# Mutating a minibinder against a Vibrio immunoglobulin-like domain

The target is an immunoglobulin-like domain-containing protein from Vibrio, and the sequence used here may represent just one domain. Its binding site combines β-strands and loops, against which an 89-residue minibinder lays two helices.

Target sequence: MIDTAPEKTTITDTIDVVTVDLSADVATIAEGVDGDNQPNQITYTATLSGGVANNDITVTLANGEEIVIKAGDSSGNVSIDVQDDDVYQDSEIIENNINTVVEGAGNPQLEFLVKAEDTGATVTVA

Starting binder: DEYKRIFLKAKRQHFRNVFLFSKIKKKMSKSERKLAFKLLDNMSNLLQELVKFVMGGSKSKKAKKEFRSIASQFSKVSKRFMKLAKKFQ

Backbone model:
């Protein structure tokens, strides 16, 4: 405890909780390709609530994809193609979420790294 | 303090479970991988609940009982994951 002037109170440790949130770049997307024959894509971004990663952070998503937030960065992303010839392309909702968040190889620097409370990312296929 | 110690223990166990899953998932059927994935997700959600107590949870008897109940749930889900995973080690 640091003791200064009597009125300058008890210093308590600040808890450095870092959360990871998830967002999609669009709320709606069409199946198929653009005029340039490029598949439409959803880009999911995982973002730290504050600061930057000290080690690579691997974020696993409910759809099976991974995002790596590289050391030195506060975010990372992954893009997936929406163009698909499979059977569920009619008026669908593409839902995603954070499944797990893990830091580095065995010696984490962010002791209280967890996913945020609401990491759902929903994209409507129009 | 007790909240911090228990949270960090659970977090280390979750890391080990995620790592183990990465090593065994190709040996699992689709349904087994789906169950394992759900168990890992449940653990991640429980860690998020536990951290709220670390951030500023009350030290009352009621709050400590709630925290320990959540930690017990984490342990149970982790044991279910490990029982499933043991088949593939």
């Amino acid at each position: 405890m640091i003791d200064t002037a009597p009125e300058k109170t008890t210093i308590t440790d600040t808890i450095d909780v870092v959360t990871v949130d998830l967002s999609a770049d669009v709320a709606t997307i069409a199946e198929g390709v653009d005029g340039d024959n490029q598949p439409n894509q959803i880009t999911y971004t995982a973002t730290l609530s504050g600061g930057v990663a000290n080690n690579d952070i691997t974020v696993t998503l409910a759809n099976g994809e991974e995002i790596v937030i590289k050391a030195g960065d506060s975010s990372g992303n992954v893009s997936i193609d929406v163009q698909d010839d499979d059977v569920y392309q009619d008026s669908e909702i593409i839902e995603n979420n954070i499944n797990t968040v893990v830091e580095g190889a065995g010696n984490p620097q962010l002791e209280f790294l967890v996913k945020a409370e609401d990491t759902g990312a929903t994209v409507t296929v129009a | 303090d007790e909240y911090k110690r228990i949270f960090l223990k659970a977090k280390r166990q979750h890391f080990r479970n995620v790592f183990l899953f990465s090593k065994i998932k190709k040996k699992m059927s689709k349904s087994e991988r789906k169950l394992a994935f759900k168990l890992l997700d449940n653990m991640s959600n429980l860690l998020q609940e536990l951290v709220k107590f670390v951030m500023g949870g009350s030290k009352s008897k009621k709050a400590k009982k709630e925290f320990r109940s959540i930690a017990s749930q984490f342990s149970k889900v982790s044991k279910r994951f490990m029982k499933l995973a043991k088949k593939f080690q």

Helix 1 of the binder meets the target at Thr100, Val102 and the stretch from Leu110 to Val114. Helix 2 extends from the target's Thr60, Ala62 and Asn99, past Lys115 and Glu117, to Ile15 and Val17.

All structures and binding effects described here are model predictions, not experimental findings. Each step mutates the current lead, meaning the best binder so far, and is judged against it.

## Step 1: K11V

The binder's Lys11, in helix 1, hydrogen-bonds to the backbone of target Leu110 and Glu111 and packs against Glu111. The modeled complex suggests that K11V greatly loosens binding, and the starting design remains the lead. No reliable pose emerges. Valine has no side-chain donor, so the loss of those hydrogen bonds is a likely cause.

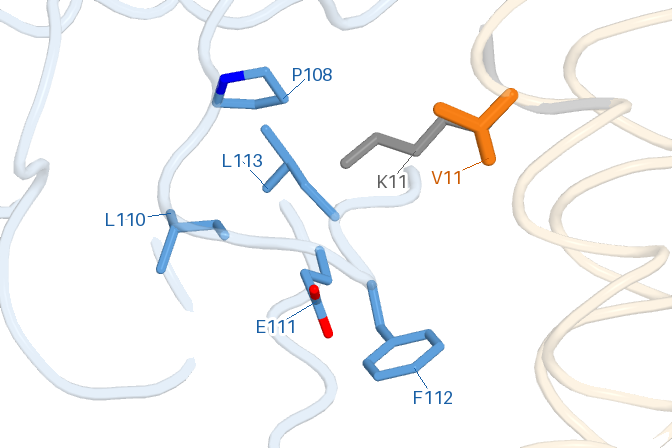
K11V is laid onto the earlier design's pose near target Leu110 and Glu111, with the old side chain gray, the new one orange and target residues blue. In every panel, a dashed line is a polar contact in that particular model; the text counts only contacts that most of the models share.

## Step 2: K11R

K11R replaces the same backbone-bonding lysine with another positively charged residue. The variant shows sharply reduced predicted binding and is set aside. Its position on the target is uncertain. Charge alone appears insufficient: arginine's broad, flat guanidinium group may not fit where lysine's compact amino group does.

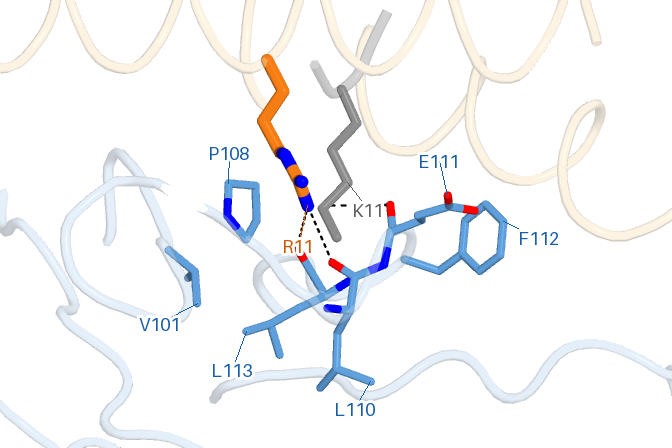
K11R is shown with target Leu110, Glu111, Phe112 and Leu113.

## Step 3: Q48V

The binder's Gln48, in helix 2, rests against target Glu117. Q48V is predicted to improve binding and becomes the current lead.

Val48 packs on target Val114 and Lys115 instead. A compact nonpolar side chain plausibly suits the valine and the hydrocarbon portion of the lysine. The predicted gain comes despite two apparent costs: binder Val51 loses contact with target Val114, and binder Glu49 now lies near the like-charged target Glu117.

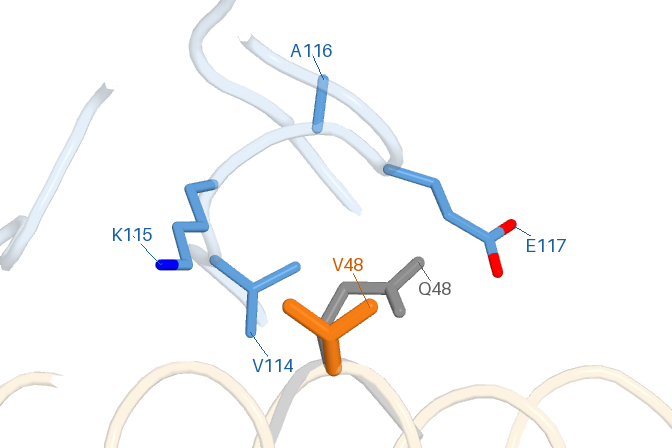
Q48V is shown with target Val114, Lys115 and Glu117.

## Step 4: K11L

In the current lead, binder Lys11 hydrogen-bonds to the backbone of target Leu110 and packs against Glu111 and Leu113. Modeling suggests that K11L loosens binding severely, so it is dropped. The variant cannot be placed with confidence. Leucine keeps a hydrocarbon chain but lacks the amino group, which suggests that packing alone cannot replace lysine here.

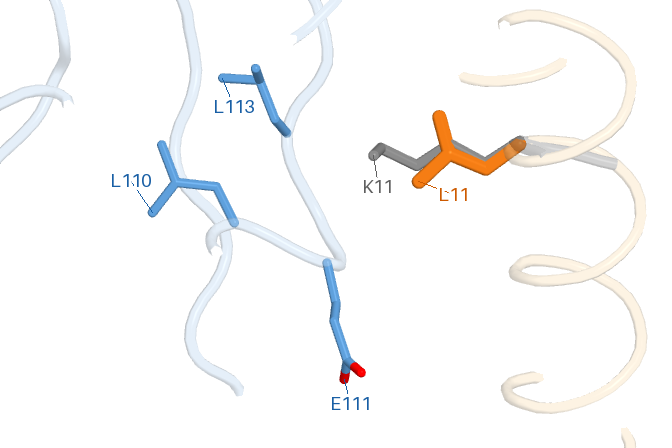
K11L is laid onto the earlier design's pose beside target Leu110, Glu111 and Leu113.

## Step 5: F7L

The binder's Phe7, in helix 1, packs against target Phe112 and Val114. The F7L variant shows much weaker predicted binding, leaving the lead unchanged. It has no dependable pose. Leucine is hydrophobic too, but this patch may need the broad face of an aromatic ring.

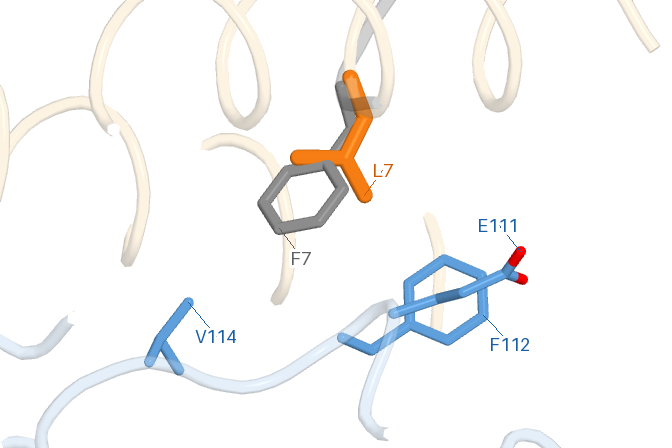
F7L is laid onto the earlier design's pose beside target Phe112 and Val114.

## Step 6: F37Y

The binder's Phe37, in helix 2, lies against target Thr60 and Ala62 and shares a backbone hydrogen bond with target Asn99. F37Y is predicted to impair binding greatly and is not kept. The model finds no convincing placement. Tyrosine adds only a hydroxyl, which may lack either room or a hydrogen-bonding partner.

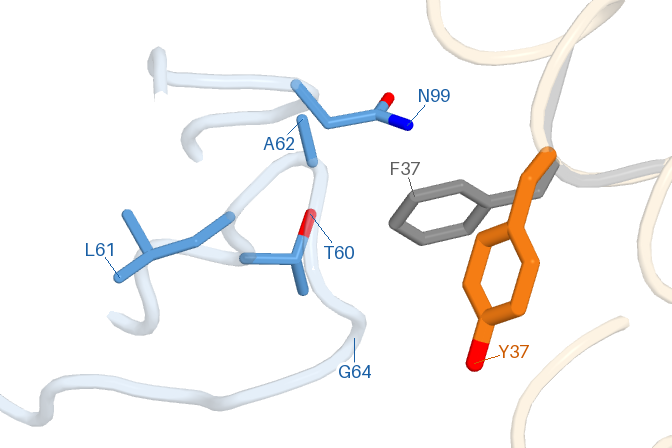
F37Y is laid onto the earlier design's pose near target Thr60, Ala62 and Asn99.

## Step 7: K11L/V48A

This pair replaces binder Lys11, bonded to the backbone of target Leu110, and shortens binder Val48, which packs on target Val114 and Lys115. The model suggests far looser binding, and the lead stands. No trustworthy pose results. K11L alone already causes a large predicted loss, so the effect of V48A cannot be read.

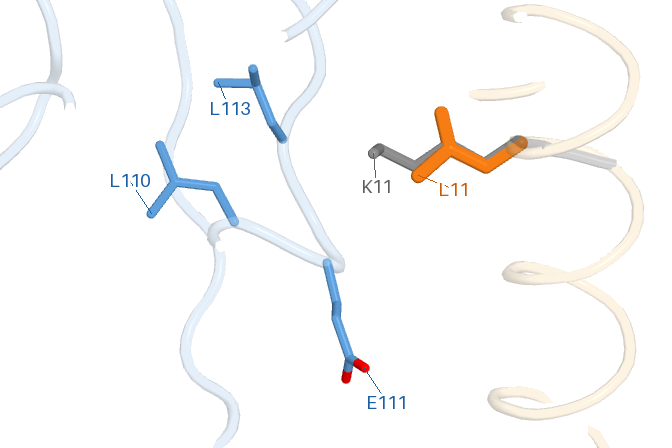
K11L is laid onto the earlier design's pose next to target Leu110, Glu111 and Leu113.

## Step 8: K4N/D41N

The binder's Lys4, in helix 1, only grazes target Ile15, while its Asp41, in helix 2, forms a salt bridge with target Lys115. The K4N/D41N variant shows greatly reduced predicted binding and is discarded. Its pose is unresolved. Each mutation removes a charge, and neutral Asn41 cannot form a salt bridge, but the loss cannot be assigned to either change.

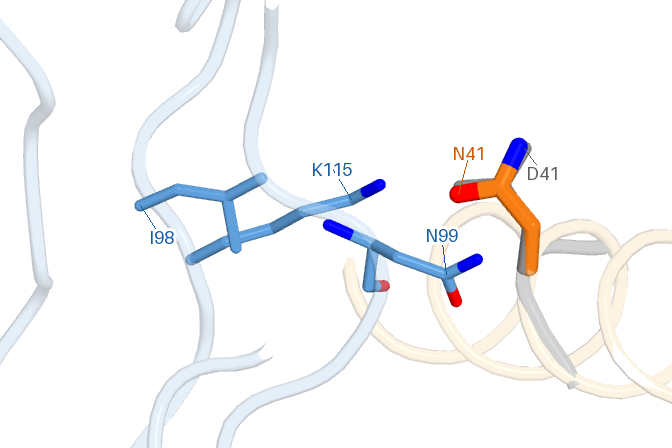
D41N is laid onto the earlier design's pose near target Ile98, Asn99 and Lys115.

## Step 9: K52G/V54K

In helix 2, binder Lys52 packs against target Glu117 and forms a salt bridge with it, and binder Val54 touches target Phe112. K52G/V54K is expected to impair binding severely, and the lead is retained. The model offers no firm pose. Glycine removes the charge pair and may destabilize the helix, while lysine brings a long, charged chain to a hydrophobic contact. Either could be responsible.

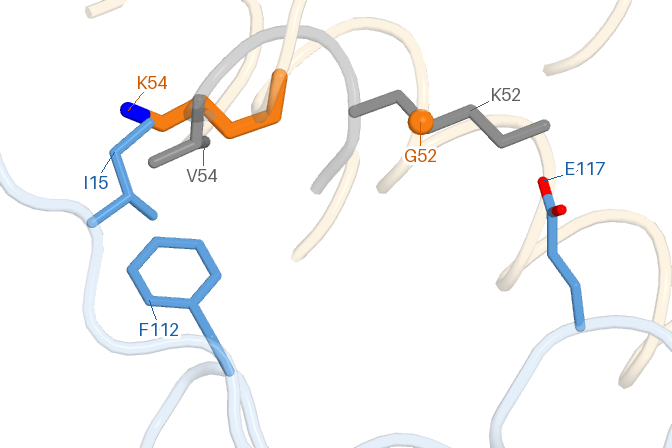
K52G and V54K are shown with target Ile15, Phe112 and Glu117.

## Step 10: L40D

The binder's Leu40, in helix 2, makes only glancing contact with target Asn99 and Thr100. The modeled complex suggests that L40D loosens binding substantially, so it is not adopted.

Asp40 packs on target Thr100, and binder Lys11 gains a hydrogen bond to the backbone of target Leu113. These contacts do not explain the loss. Partly burying a carboxylate may be costly, or leucine may help support the binder's own fold.

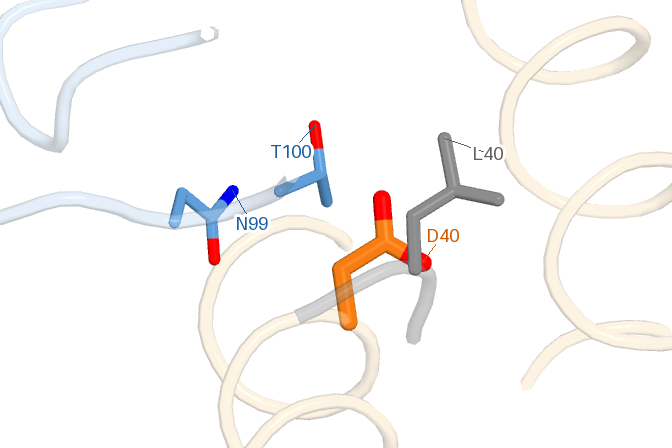
L40D is shown with target Asn99 and Thr100.

## Step 11: F7M

F7M puts a flexible, nonpolar chain in place of the binder ring that contacts target Phe112 and Val114. The variant shows far weaker predicted binding and is rejected. Its placement is unreliable. Together with F7L, this suggests that the position depends on aromatic shape as well as hydrophobicity.

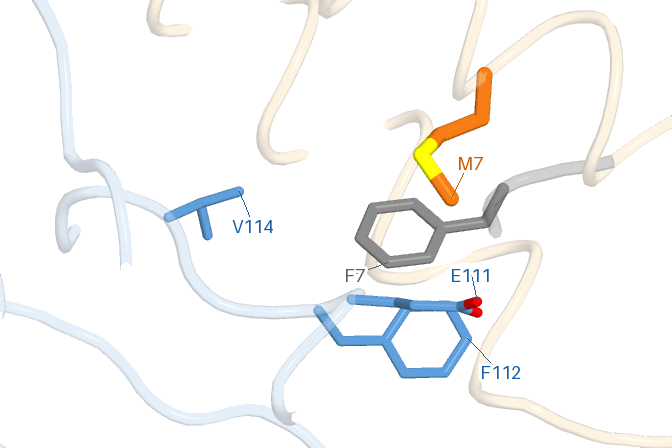
F7M is shown with target Glu111, Phe112 and Val114.

## Step 12: D41G

D41G removes the binder side chain that forms a salt bridge with target Lys115. It is predicted to improve binding greatly, and the new lead carries Q48V/D41G.

Gly41 only brushes target Asn99, and the salt bridge is gone, so added contacts do not account for the gain. One possibility is that the helix passes so close to the target that a side chain gets in the way. This would fit the earlier variant containing Asn41, which sheds the charge but keeps the bulk.

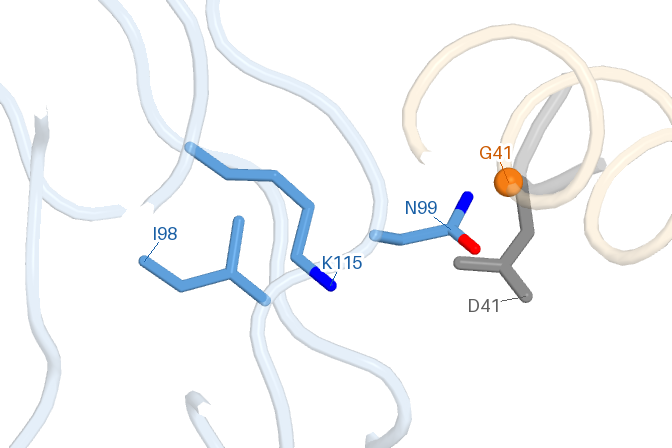
D41G is shown with target Ile98, Asn99 and Lys115.

## Step 13: V54M

In the current lead, binder Val54 packs against target Ile15 and Phe112. The model suggests that V54M loosens binding, so valine stays.

Met54 touches the same residues, and binder Lys4 gains a salt bridge with target Glu111. However, binder Leu8 and Val51 both lose contact with target Phe112. The longer side chain may disturb the close packing around that ring.

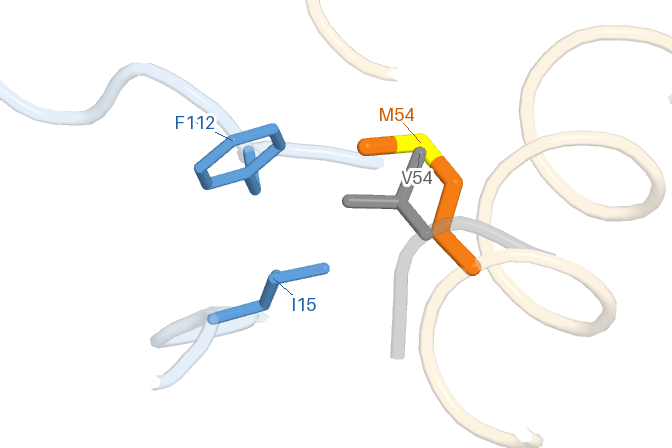
V54M is shown with target Ile15 and Phe112.

## Step 14: F7M/L40M

Methionine replaces both binder Phe7, which packs on target Phe112 and Val114, and binder Leu40, which skims target Asn99 and Thr100. The variant shows a steep fall in predicted binding and is not carried forward. No credible pose is found. F7M behaved this way alone in an earlier lead, so little can be concluded about L40M.

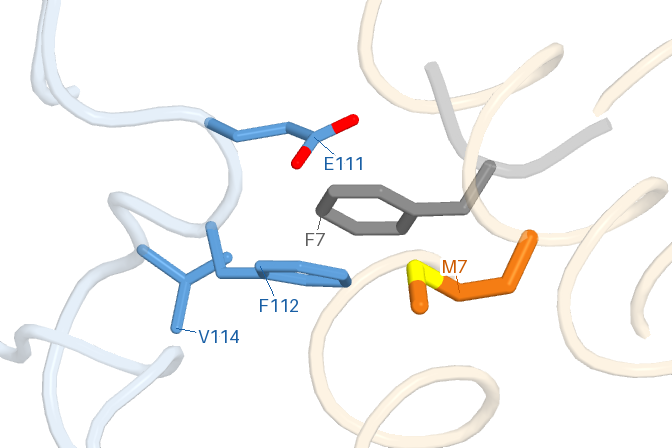
F7M is shown beside target Glu111, Phe112 and Val114.

## Step 15: F15Y/N45D

The binder's Phe15, in helix 1, packs on target Val102, and its Asn45, in helix 2, hydrogen-bonds to target Lys115. F15Y/N45D is predicted to improve binding, and both mutations join Q48V/D41G in the current lead.

Tyr15 keeps the contact with target Val102 and also reaches Glu103, while Asp45 forms a salt bridge with target Lys115. Elsewhere, binder Phe37, Ser44 and Val51 gain packing on target Thr60, Thr100 and Val114, respectively. Binder Lys11 loses packing on target Glu111 and Leu113, and binder His14 leaves target Thr100. Both tyrosine's longer reach and the new charge pair could help, but their contributions are not separated.

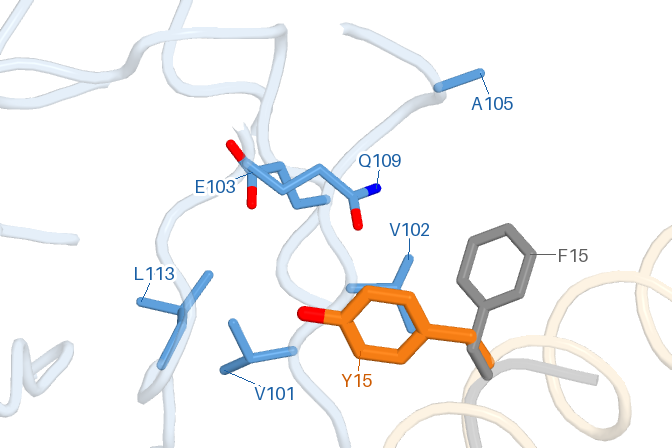
F15Y is shown with target Val101, Val102 and Glu103.

## Step 16: V18T/L47M

The binder's Val18, in helix 1, packs on target Thr100 and Val102, while its Leu47, in helix 2, scarcely reaches target Val114. The modeled complex suggests that V18T/L47M leaves binding about the same, so the lead does not change.

Thr18 retains only the contact with target Val102, and Met47 now packs on target Val114. A loss and a gain may cancel, or both changes may matter little.

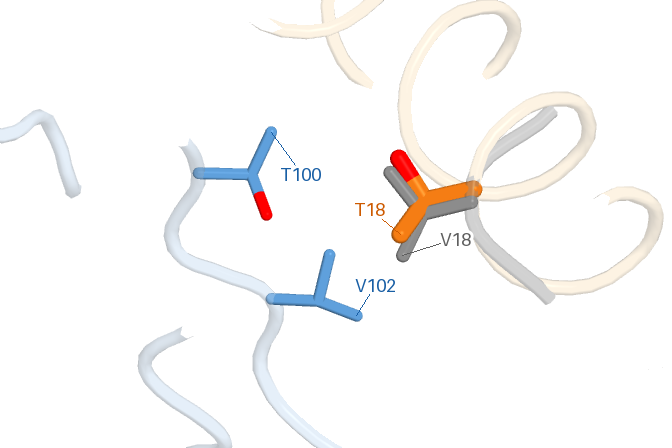
V18T is shown with target Thr100 and Val102.

## Step 17: K4I/G41T

In the current lead, binder Lys4 packs on target Phe112, and binder Gly41 lightly touches target Asn99, Thr100 and Lys115. The K4I/G41T variant shows greatly reduced predicted binding and is set aside.

Ile4 still contacts target Phe112, and Thr41 packs against and hydrogen-bonds to target Asn99. Binder Lys11 and Lys52 gain packing on target Glu111 and Glu117, respectively, and binder Tyr15 bonds to the backbone of target Glu103. However, binder Phe37 loses its contact with target Ala62 and its backbone hydrogen bond with Asn99, and binder Ser44 leaves target Thr100. These losses around position 41 fit the idea of crowding there, although K4I may also contribute.

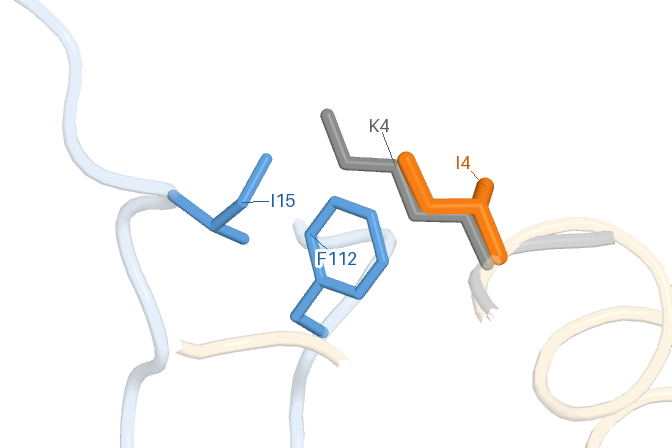
K4I is shown with target Ile15 and Phe112.

## The final design: F15Y/D41G/N45D/Q48V

The best design overall is the lead from step 15. Its predicted binding is far better than that of the starting design, and its interface is modeled with confidence.

Final binder: DEYKRIFLKAKRQHYRNVFLFSKIKKKMSKSERKLAFKLLGNMSDLLVELVKFVMGGSKSKKAKKEFRSIASQFSKVSKRFMKLAKKFQ

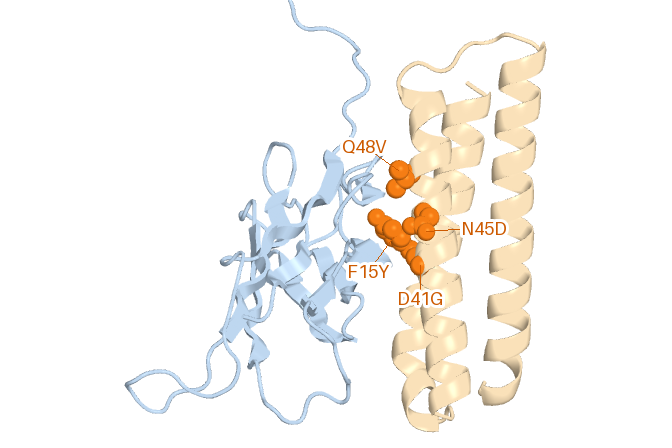
The whole final complex is shown with the target pale blue, the binder pale orange and the side chains that differ from the start as orange spheres.

## What this target wants from a binder

The predictions favor close nonpolar packing around target Phe112 and Val114. Binder Phe7 contacts both, supported by Leu8, Val51 and Val54, and neither leucine nor methionine replaces its ring. Compact valine is preferred to methionine at binder position 54, and to glutamine at position 48, where it ends up against target Lys115 and Glu117.

Two other binder positions appear exacting. Position 11 favors lysine, which bonds to the backbone of target Leu110 and Glu111, over valine, leucine and even arginine. Position 37 favors phenylalanine over tyrosine against target Thr60, Ala62 and Asn99.

Near target Asn99, the predictions favor glycine at binder position 41 and disfavor aspartate at either 40 or 41. Aspartate at binder position 45, paired with target Lys115, and tyrosine at position 15, over target Val102 and Glu103, are favored as a pair. The best design also keeps the salt bridge from binder Lys52 to target Glu117, though it is never tested alone. Throughout, an added hydrogen bond or salt bridge is no guarantee of better predicted binding, especially when neighboring packing is lost.